# Exploring a minibinder's interface with a PTS EIIB protein

The target is a PTS EIIB type-3 domain-containing protein from Erysipelotrichales. Its site combines helical surfaces with two loops, one rich in glycine.

Target sequence: MKILLVCAGGLSSSIVMKKVRKYGEEIGEDIVIEAVGVADCEEEAQKGYDCVLTAPQVRNRFKELQKMVSIPIEAMAPQDYAIGNAKNIVALAKKISAGKA

Starting minibinder: PLPPEELEVFENIVRTVFKGDDEDFRRFKRRFKEETGNSFENMRPREIDMFYVVLMEVVDEKKAEQQ

Here is the predicted structure of the unmutated complex.
């Protein structure tokens, strides 16, 4: 599972990504997650990601991002991002990725 | 500062995380002011990342205290 996180930058996204990677290790799944800014999202999304998740900080750019990418994309629930709820984040990624076929 | 309707969105996130506990909300606001130098009620857009960082810190501290 390879997830592209679109964020505004900063420390919170790094914390969330670490929690998602740790969760993958705990459940024995190879979960790759990488961050990108809005400006680079279209190009980065073409590099073999299964889906795009947007952080709450870029919520006002979601419709713009949705038009730019051809792979599944969804906005994370703010409370899941705030807790770093890796189980819910990975479940969302799996749900929208299963729809891409 | 954020408009009241936008600030309400962030307030609701905090209340959801702490299941409406007022003491936890006051703890978050105290920590937000300590970390940013600004009150939560006057939060500006550039402080939104610190909002999430502070919220994550308080959640983790509370979790550790219950161990």
């Amino acid at each position: 599972m390879k997830i592209l996180l679109v964020c505004a930058g900063g420390l919170s996204s790094s914390i969330v990504m670490k929690k998602v990677r740790k969760y993958g290790e705990e459940i024995g799944e190879d979960i790759v997650i990488e961050a990108v800014g809005v400006a680079d999202c279209e190009e980065e999304a073409q590099k073999g990601y299964d889906c795009v998740l947007t952080a709450p900080q870029v919520r006002n750019r979601f419709k713009e991002l949705q038009k730019m990418v051809s792979i599944p994309i969804e906005a994370m629930a703010p409370q899941d991002y705030a807790i770093g709820n890796a189980k819910n984040i990975v479940a969302l990624a799996k749900k929208i990725s299963a729809g891409k076929a | 500062p954020l408009p009241p309707e936008e600030l309400e969105v962030f307030e609701n996130i905090v209340r959801t995380v702490f299941k409406g506990d007022d003491e936890d909300f006051r703890r978050f606001k105290r920590r937000f002011k300590e970390e940013t130098g600004n009150s939560f009620e006057n939060m500006r857009p550039r402080e939104i990342d610190m909002f999430y960082v502070v919220l994550m810190e308080v959640v983790d501290e509370k979790k550790a205290e219950q161990q």

The binder meets this site with helices 1 and 3. All structures and binding effects here are computed, and however reasonable they look, none has been measured. Each mutant is built from, and compared with, the best design so far, called the working design.

## E8R+I13L

In binder helix 1, Glu8 has no lasting target contact, while Ile13 rests against target Pro78. What happens with arginine and leucine, respectively?

Result: Predicted affinity is much higher, and both replacements enter the working design. Leu13 touches target Gln79 as well as Pro78, while Arg8 finds no steady partner. Leucine's shape may fit better, but neither replacement is tested alone.

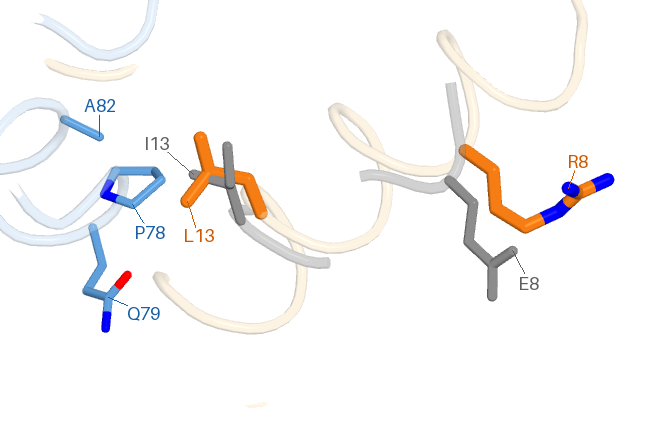
E8R+I13L with target Pro78, Gln79 and Ala82 in blue, old side chains in gray and new ones in orange. In every panel, a dashed line is a polar contact in that particular model; the text follows the consensus of the predictions, so the two can differ.

## V59L

Binder Val59, in helix 3, touches target Ile83. How does the longer leucine fare?

Result: The mutant is predicted to bind more weakly, so valine stays. Leucine keeps the same partner, suggesting that added bulk is unwelcome here.

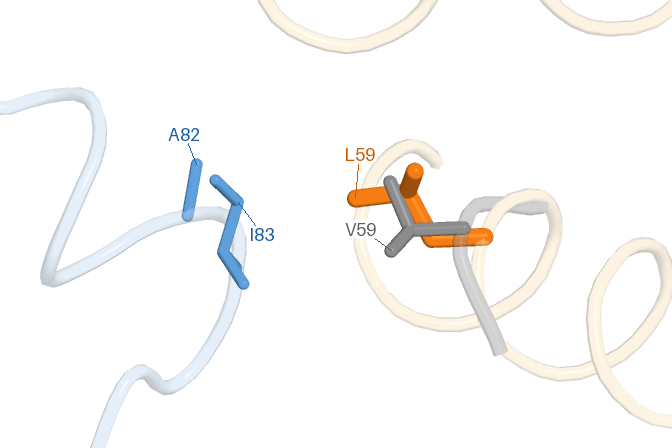
V59L beside target Ala82 and Ile83.

## M56A

Met56 in binder helix 3 lies against target Ser12, Ile15, Tyr81 and Ala82. What does trimming it to alanine do?

Result: This mutant is predicted to bind more tightly and becomes the working design. Ala56 only grazes target Ile15 and Ala82. Methionine may have crowded the interface despite its many contacts.

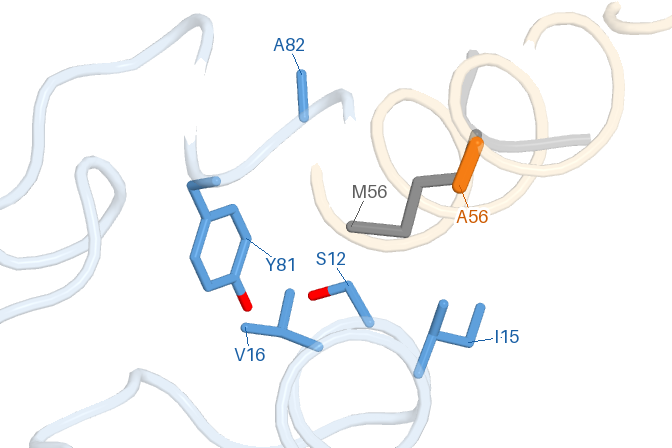
M56A among target Ser12, Ile15, Tyr81 and Ala82.

## V14A

Val14 in binder helix 1 makes no regular target contact. Does shortening it matter?

Result: Predicted affinity is lower, and valine remains. Ala14 also lacks a partner, although binder Val59 settles against target Ile83. The contacts do not explain the loss.

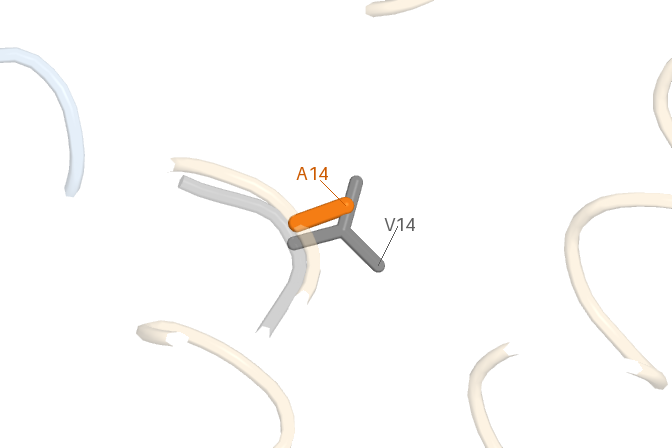
V14A, with no target residue near enough to show.

## M50D+D60W

In binder helix 3, Met50 brushes target Leu11, and Asp60 forms a salt bridge with target Lys19. What if they become aspartate and tryptophan?

Result: The pair is dropped, with far lower predicted affinity and no reliable placement on the target. Tryptophan cannot form the salt bridge, and a charge beside leucine may also be costly.

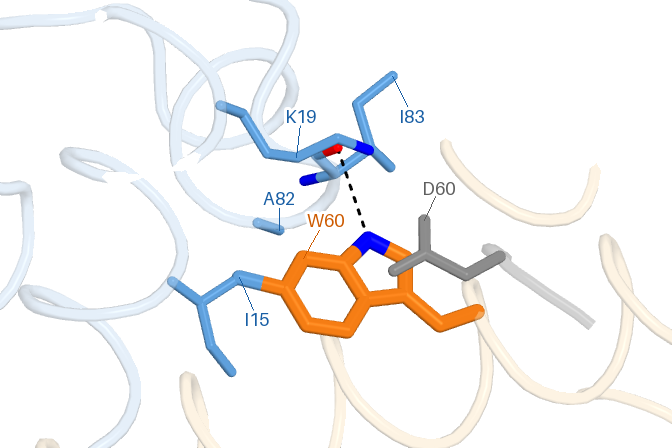
D60W with target Ile15, Lys19, Ala82 and Ile83.

## Y52Q+V53R

Tyr52 in binder helix 3 nestles among target Pro56, Gln57, Tyr81 and Ala82. Its neighbor Val53 touches target Leu11, Ser12 and Ile15. How do glutamine and arginine compare?

Result: The mutant is predicted to bind much more weakly and is discarded. The binder sits differently: Gln52 hydrogen-bonds to target Lys19 and the backbone of Ile83, which it also leans against, while Arg53 has no steady partner. These polar side chains probably cannot reproduce the original packing.

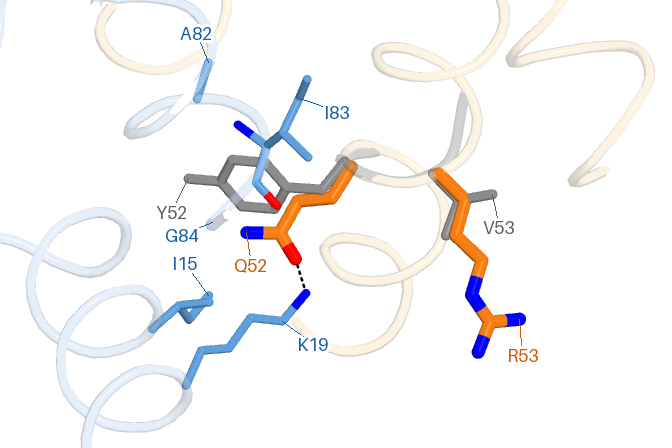
Y52Q+V53R near target Lys19 and Ile83, with the old binder overlaid on the new pose.

## L13K+V59F

Binder Leu13 meets target Pro78 and Gln79, while binder Val59 now just skims target Ile83. What follows from lysine and phenylalanine?

Result: Predicted affinity is much lower, the bound arrangement is uncertain, and neither replacement is kept. Charge at a packing position, bulk at 59, or both could be responsible.

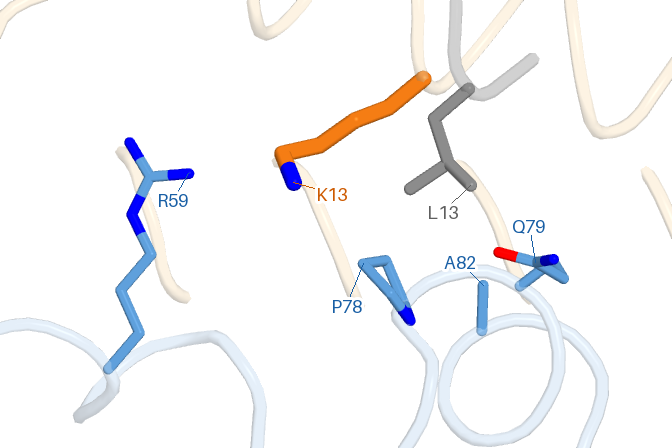
L13K with target Arg59, Pro78, Gln79 and Ala82.

## L13I+D49I

Asp49 in binder helix 3 touches target Gly10 and hydrogen-bonds to the target's Leu11 and Ser12 backbone and Ser12 side chain. What if both it and binder Leu13, against target Pro78 and Gln79, become isoleucine?

Result: The mutant is predicted to bind far more weakly, cannot be placed reliably, and is set aside. Isoleucine's side chain cannot make aspartate's hydrogen bonds, though reverting position 13 may contribute.

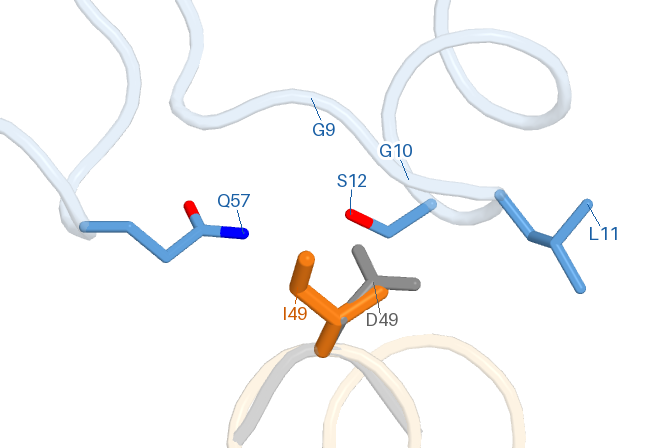
D49I overlaid on the earlier pose, beside target Gly10, Leu11 and Ser12.

## D49Y+V53T

Binder Asp49 hydrogen-bonds to target Leu11 and Ser12, and binder Val53 touches both, plus target Ile15. How do tyrosine and threonine perform?

Result: Predicted affinity is far lower, no dependable complex emerges, and both are dropped. Tyrosine may be too large for aspartate's niche, while threonine brings a hydroxyl to a largely nonpolar patch.

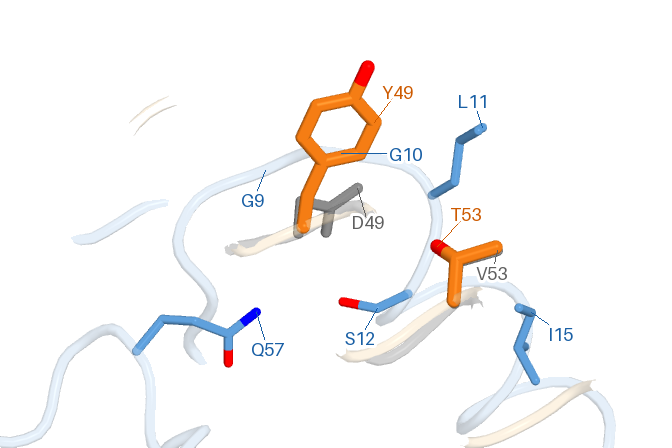
D49Y+V53T overlaid on the earlier pose, near target Gly10, Leu11, Ser12 and Ile15.

## V17L

Val17 in binder helix 1 leans on target Ile83. What does leucine's extra carbon change?

Result: Predicted affinity is lower, so valine stays. Leu17 reaches target Gln79 as well as Ile83, and binder Val59 also meets Ile83. These added contacts leave the decline unexplained.

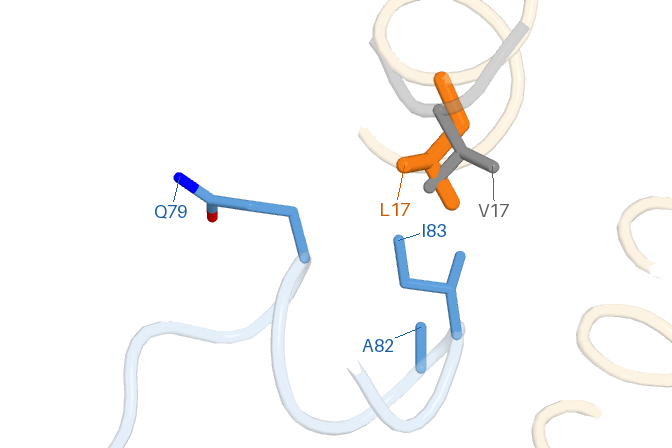
V17L beside target Gln79, Ala82 and Ile83.

## V9E

Val9 in binder helix 1 has no consistent target partner. What does a negative charge do here?

Result: Predicted affinity is essentially unchanged, and the working design keeps valine. Glu9 forms a salt bridge with target Arg59, but competition from water may offset its value.

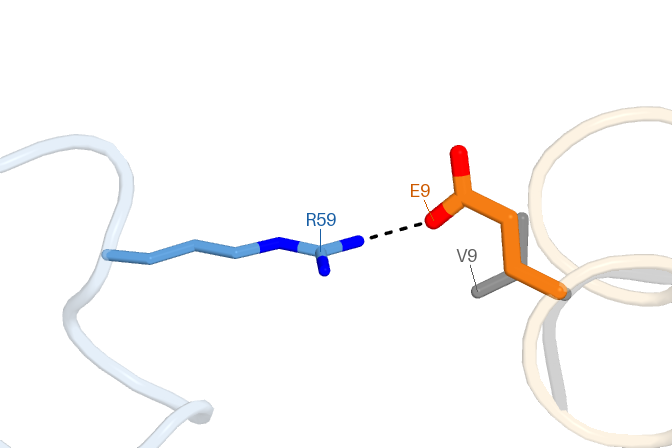
V9E with target Arg59.

## V53F+L55F

In binder helix 3, Val53 touches target Leu11, Ser12 and Ile15, and Leu55 touches target Ala82. What happens with phenylalanine at both?

Result: The mutant is predicted to bind much more weakly and is not retained. Phe53 loses target Ser12, while Phe55 keeps Ala82. Binder Met50, Ala56 and Val59 gain packing against target Leu11, Ile15 and Ile83, respectively. One or both rings may distort the helix's fit.

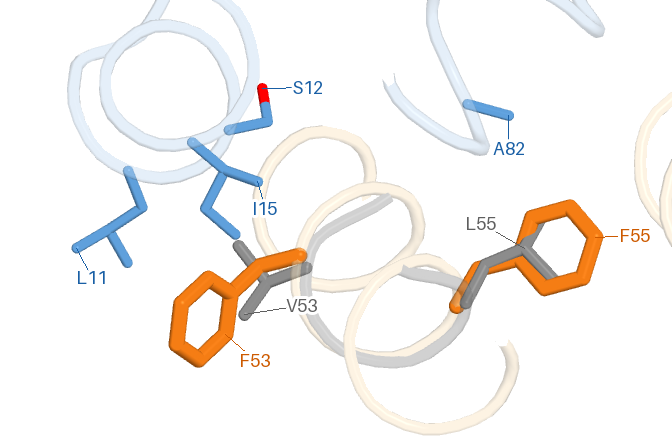
V53F+L55F with target Leu11, Ser12, Ile15 and Ala82.

## V17W+Y52Q

Binder Val17 contacts target Ile83, and binder Tyr52 contacts target Pro56, Gln57, Tyr81 and Ala82. What comes of tryptophan and glutamine?

Result: With much lower predicted affinity and no trustworthy placement, the pair is discarded. Losing tyrosine's ring is a plausible cause, as is crowding by tryptophan.

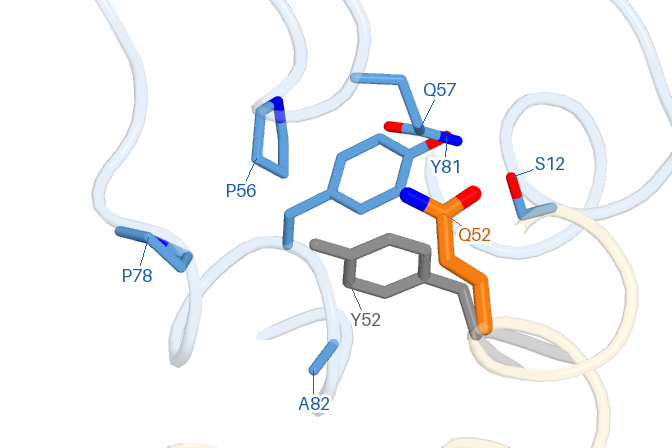
Y52Q overlaid on the earlier pose, among target Pro56, Gln57, Tyr81 and Ala82.

## D49E

Binder Asp49 sits against target Gly10, hydrogen-bonded to Leu11 and Ser12. How does glutamate, equally charged but one carbon longer, compare?

Result: This mutant is predicted to bind more weakly, so aspartate stays. Glu49 keeps those contacts, presses against target Ser12 and adds a hydrogen bond to target Gln57; binder Val17 also reaches target Gln79. The longer, more flexible side chain may cost more to hold in place.

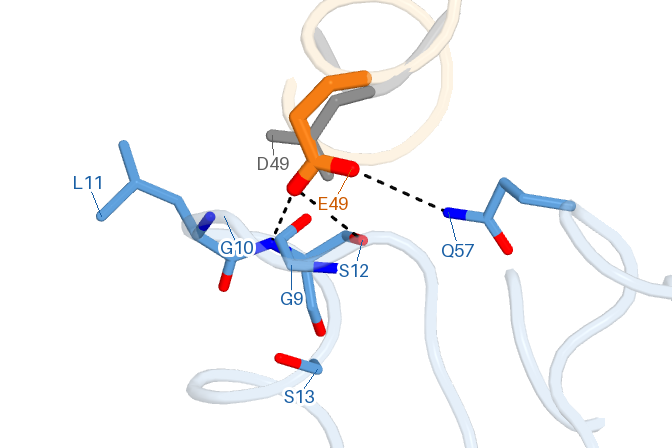
D49E with target Gly10, Leu11, Ser12 and Gln57.

## D49P+L55M

Binder Asp49 hydrogen-bonds to target Leu11 and Ser12, while binder Leu55 rests on target Ala82. What do proline and methionine bring?

Result: Predicted affinity is far lower, the binder's position is unresolved, and neither is kept. Proline cannot supply those hydrogen bonds and may disturb the helix; methionine's share is unknown.

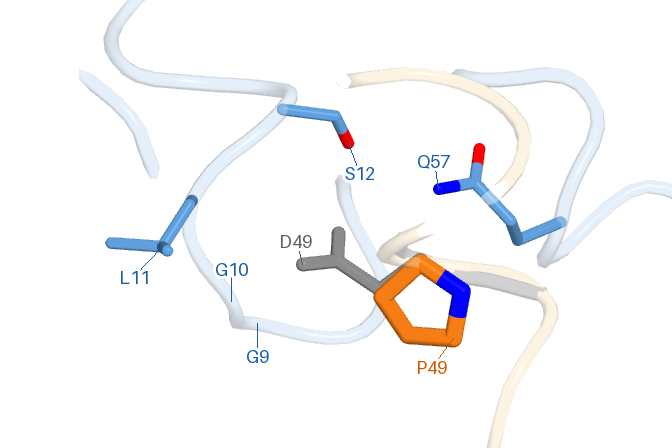
D49P overlaid on the earlier pose, near target Gly10, Leu11 and Ser12.

## Y52W

Binder Tyr52 lies among target Pro56, Gln57, Tyr81 and Ala82. How does another aromatic residue fare?

Result: The mutant is predicted to bind far more weakly, with no convincing bound structure, so tyrosine remains. The pocket seems to favor tyrosine's particular shape or hydroxyl, beyond aromatic character alone.

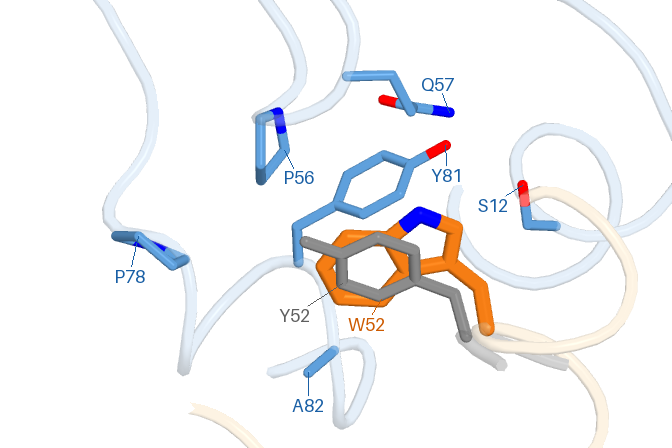
Y52W among target Pro56, Gln57, Tyr81 and Ala82.

## Y52L+A56R

Binder Tyr52 occupies that same pocket, and binder Ala56 lightly touches target Ile15 and Ala82. What if they become leucine and arginine?

Result: Predicted affinity is much lower and the docking is uncertain, so both are dropped. Leucine may fill the pocket poorly, and arginine may crowd a spot where alanine outperforms methionine.

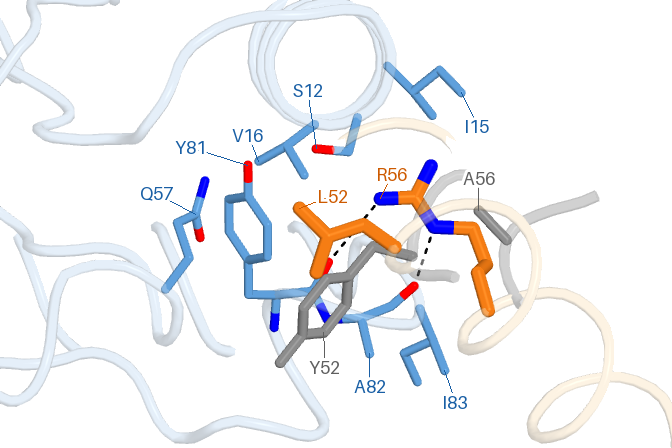
Y52L+A56R with target Ile15, Gln57, Tyr81 and Ala82.

## K33R+V59A

Lys33 in binder helix 2 has no lasting target contact, and binder Val59 grazes target Ile83. What is the effect of arginine and alanine?

Result: Predicted affinity is higher, and both join the working design. Arg33 has no steady partner, and Ala59 still only brushes target Ile83. A preference for small residues at 59 would fit the earlier mutants, but the contacts offer no explanation, and either replacement could be responsible.

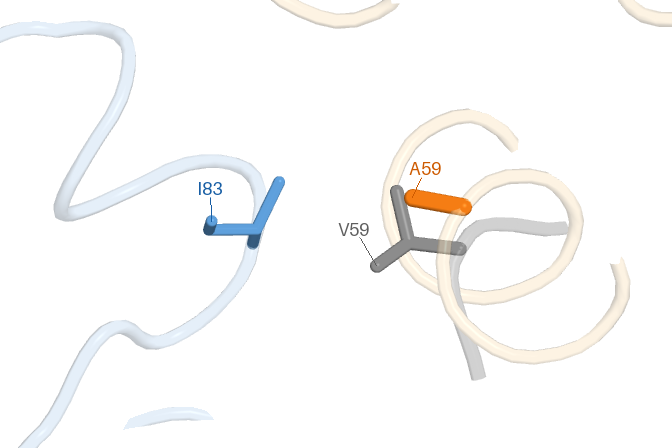
V59A beside target Ile83.

## F18L

Phe18 in binder helix 1 makes no sustained target contact. What does leucine do in its place?

Result: The mutant is predicted to bind more weakly, so phenylalanine stays. Leu18 likewise lacks a partner, though binder Val17 gains target Gln79. Perhaps the ring supports the binder's own fold.

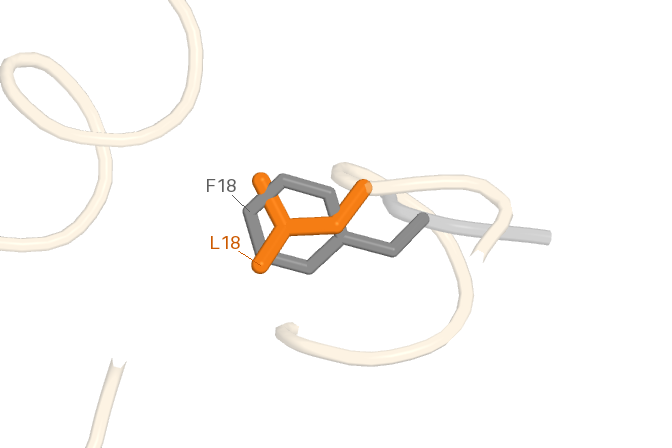
F18L, with no target residue close enough to draw.

## What the predictions favor

The best design carries E8R+I13L+K33R+M56A+V59A. It is predicted to bind far more tightly than the start, through a confidently modelled interface.

Final sequence: PLPPEELRVFENLVRTVFKGDDEDFRRFKRRFREETGNSFENMRPREIDMFYVVLAEVADEKKAEQQ

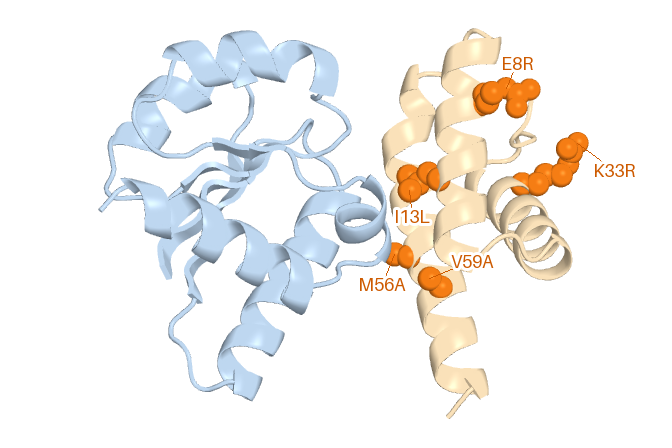
The final complex, with the target pale blue, the binder pale orange and changed side chains as orange spheres.

The predictions favor two anchors on binder helix 3. Asp49 offers a short carboxylate to target Leu11 and Ser12, and Tyr52 fits among target Pro56, Gln57, Tyr81 and Ala82. Even the conservative replacements D49E and Y52W lower predicted affinity, the latter greatly.

Around these anchors, the favored design uses moderately sized nonpolar side chains: Leu13 against target Pro78 and Gln79, Val17 against target Ile83, Val53 against target Leu11, Ser12 and Ile15, and Leu55 against target Ala82. Binder Asp60 pairs with target Lys19. Of these supporting positions, only 17 is tested alone. Alanine is favored at binder position 56, and possibly at 59.

The predictions argue against altering either anchor, enlarging the surrounding nonpolar residues, or shrinking binder Val14 and Phe18, which matter despite making no steady target contact. On this target, a close fit appears to count for more than additional contacts.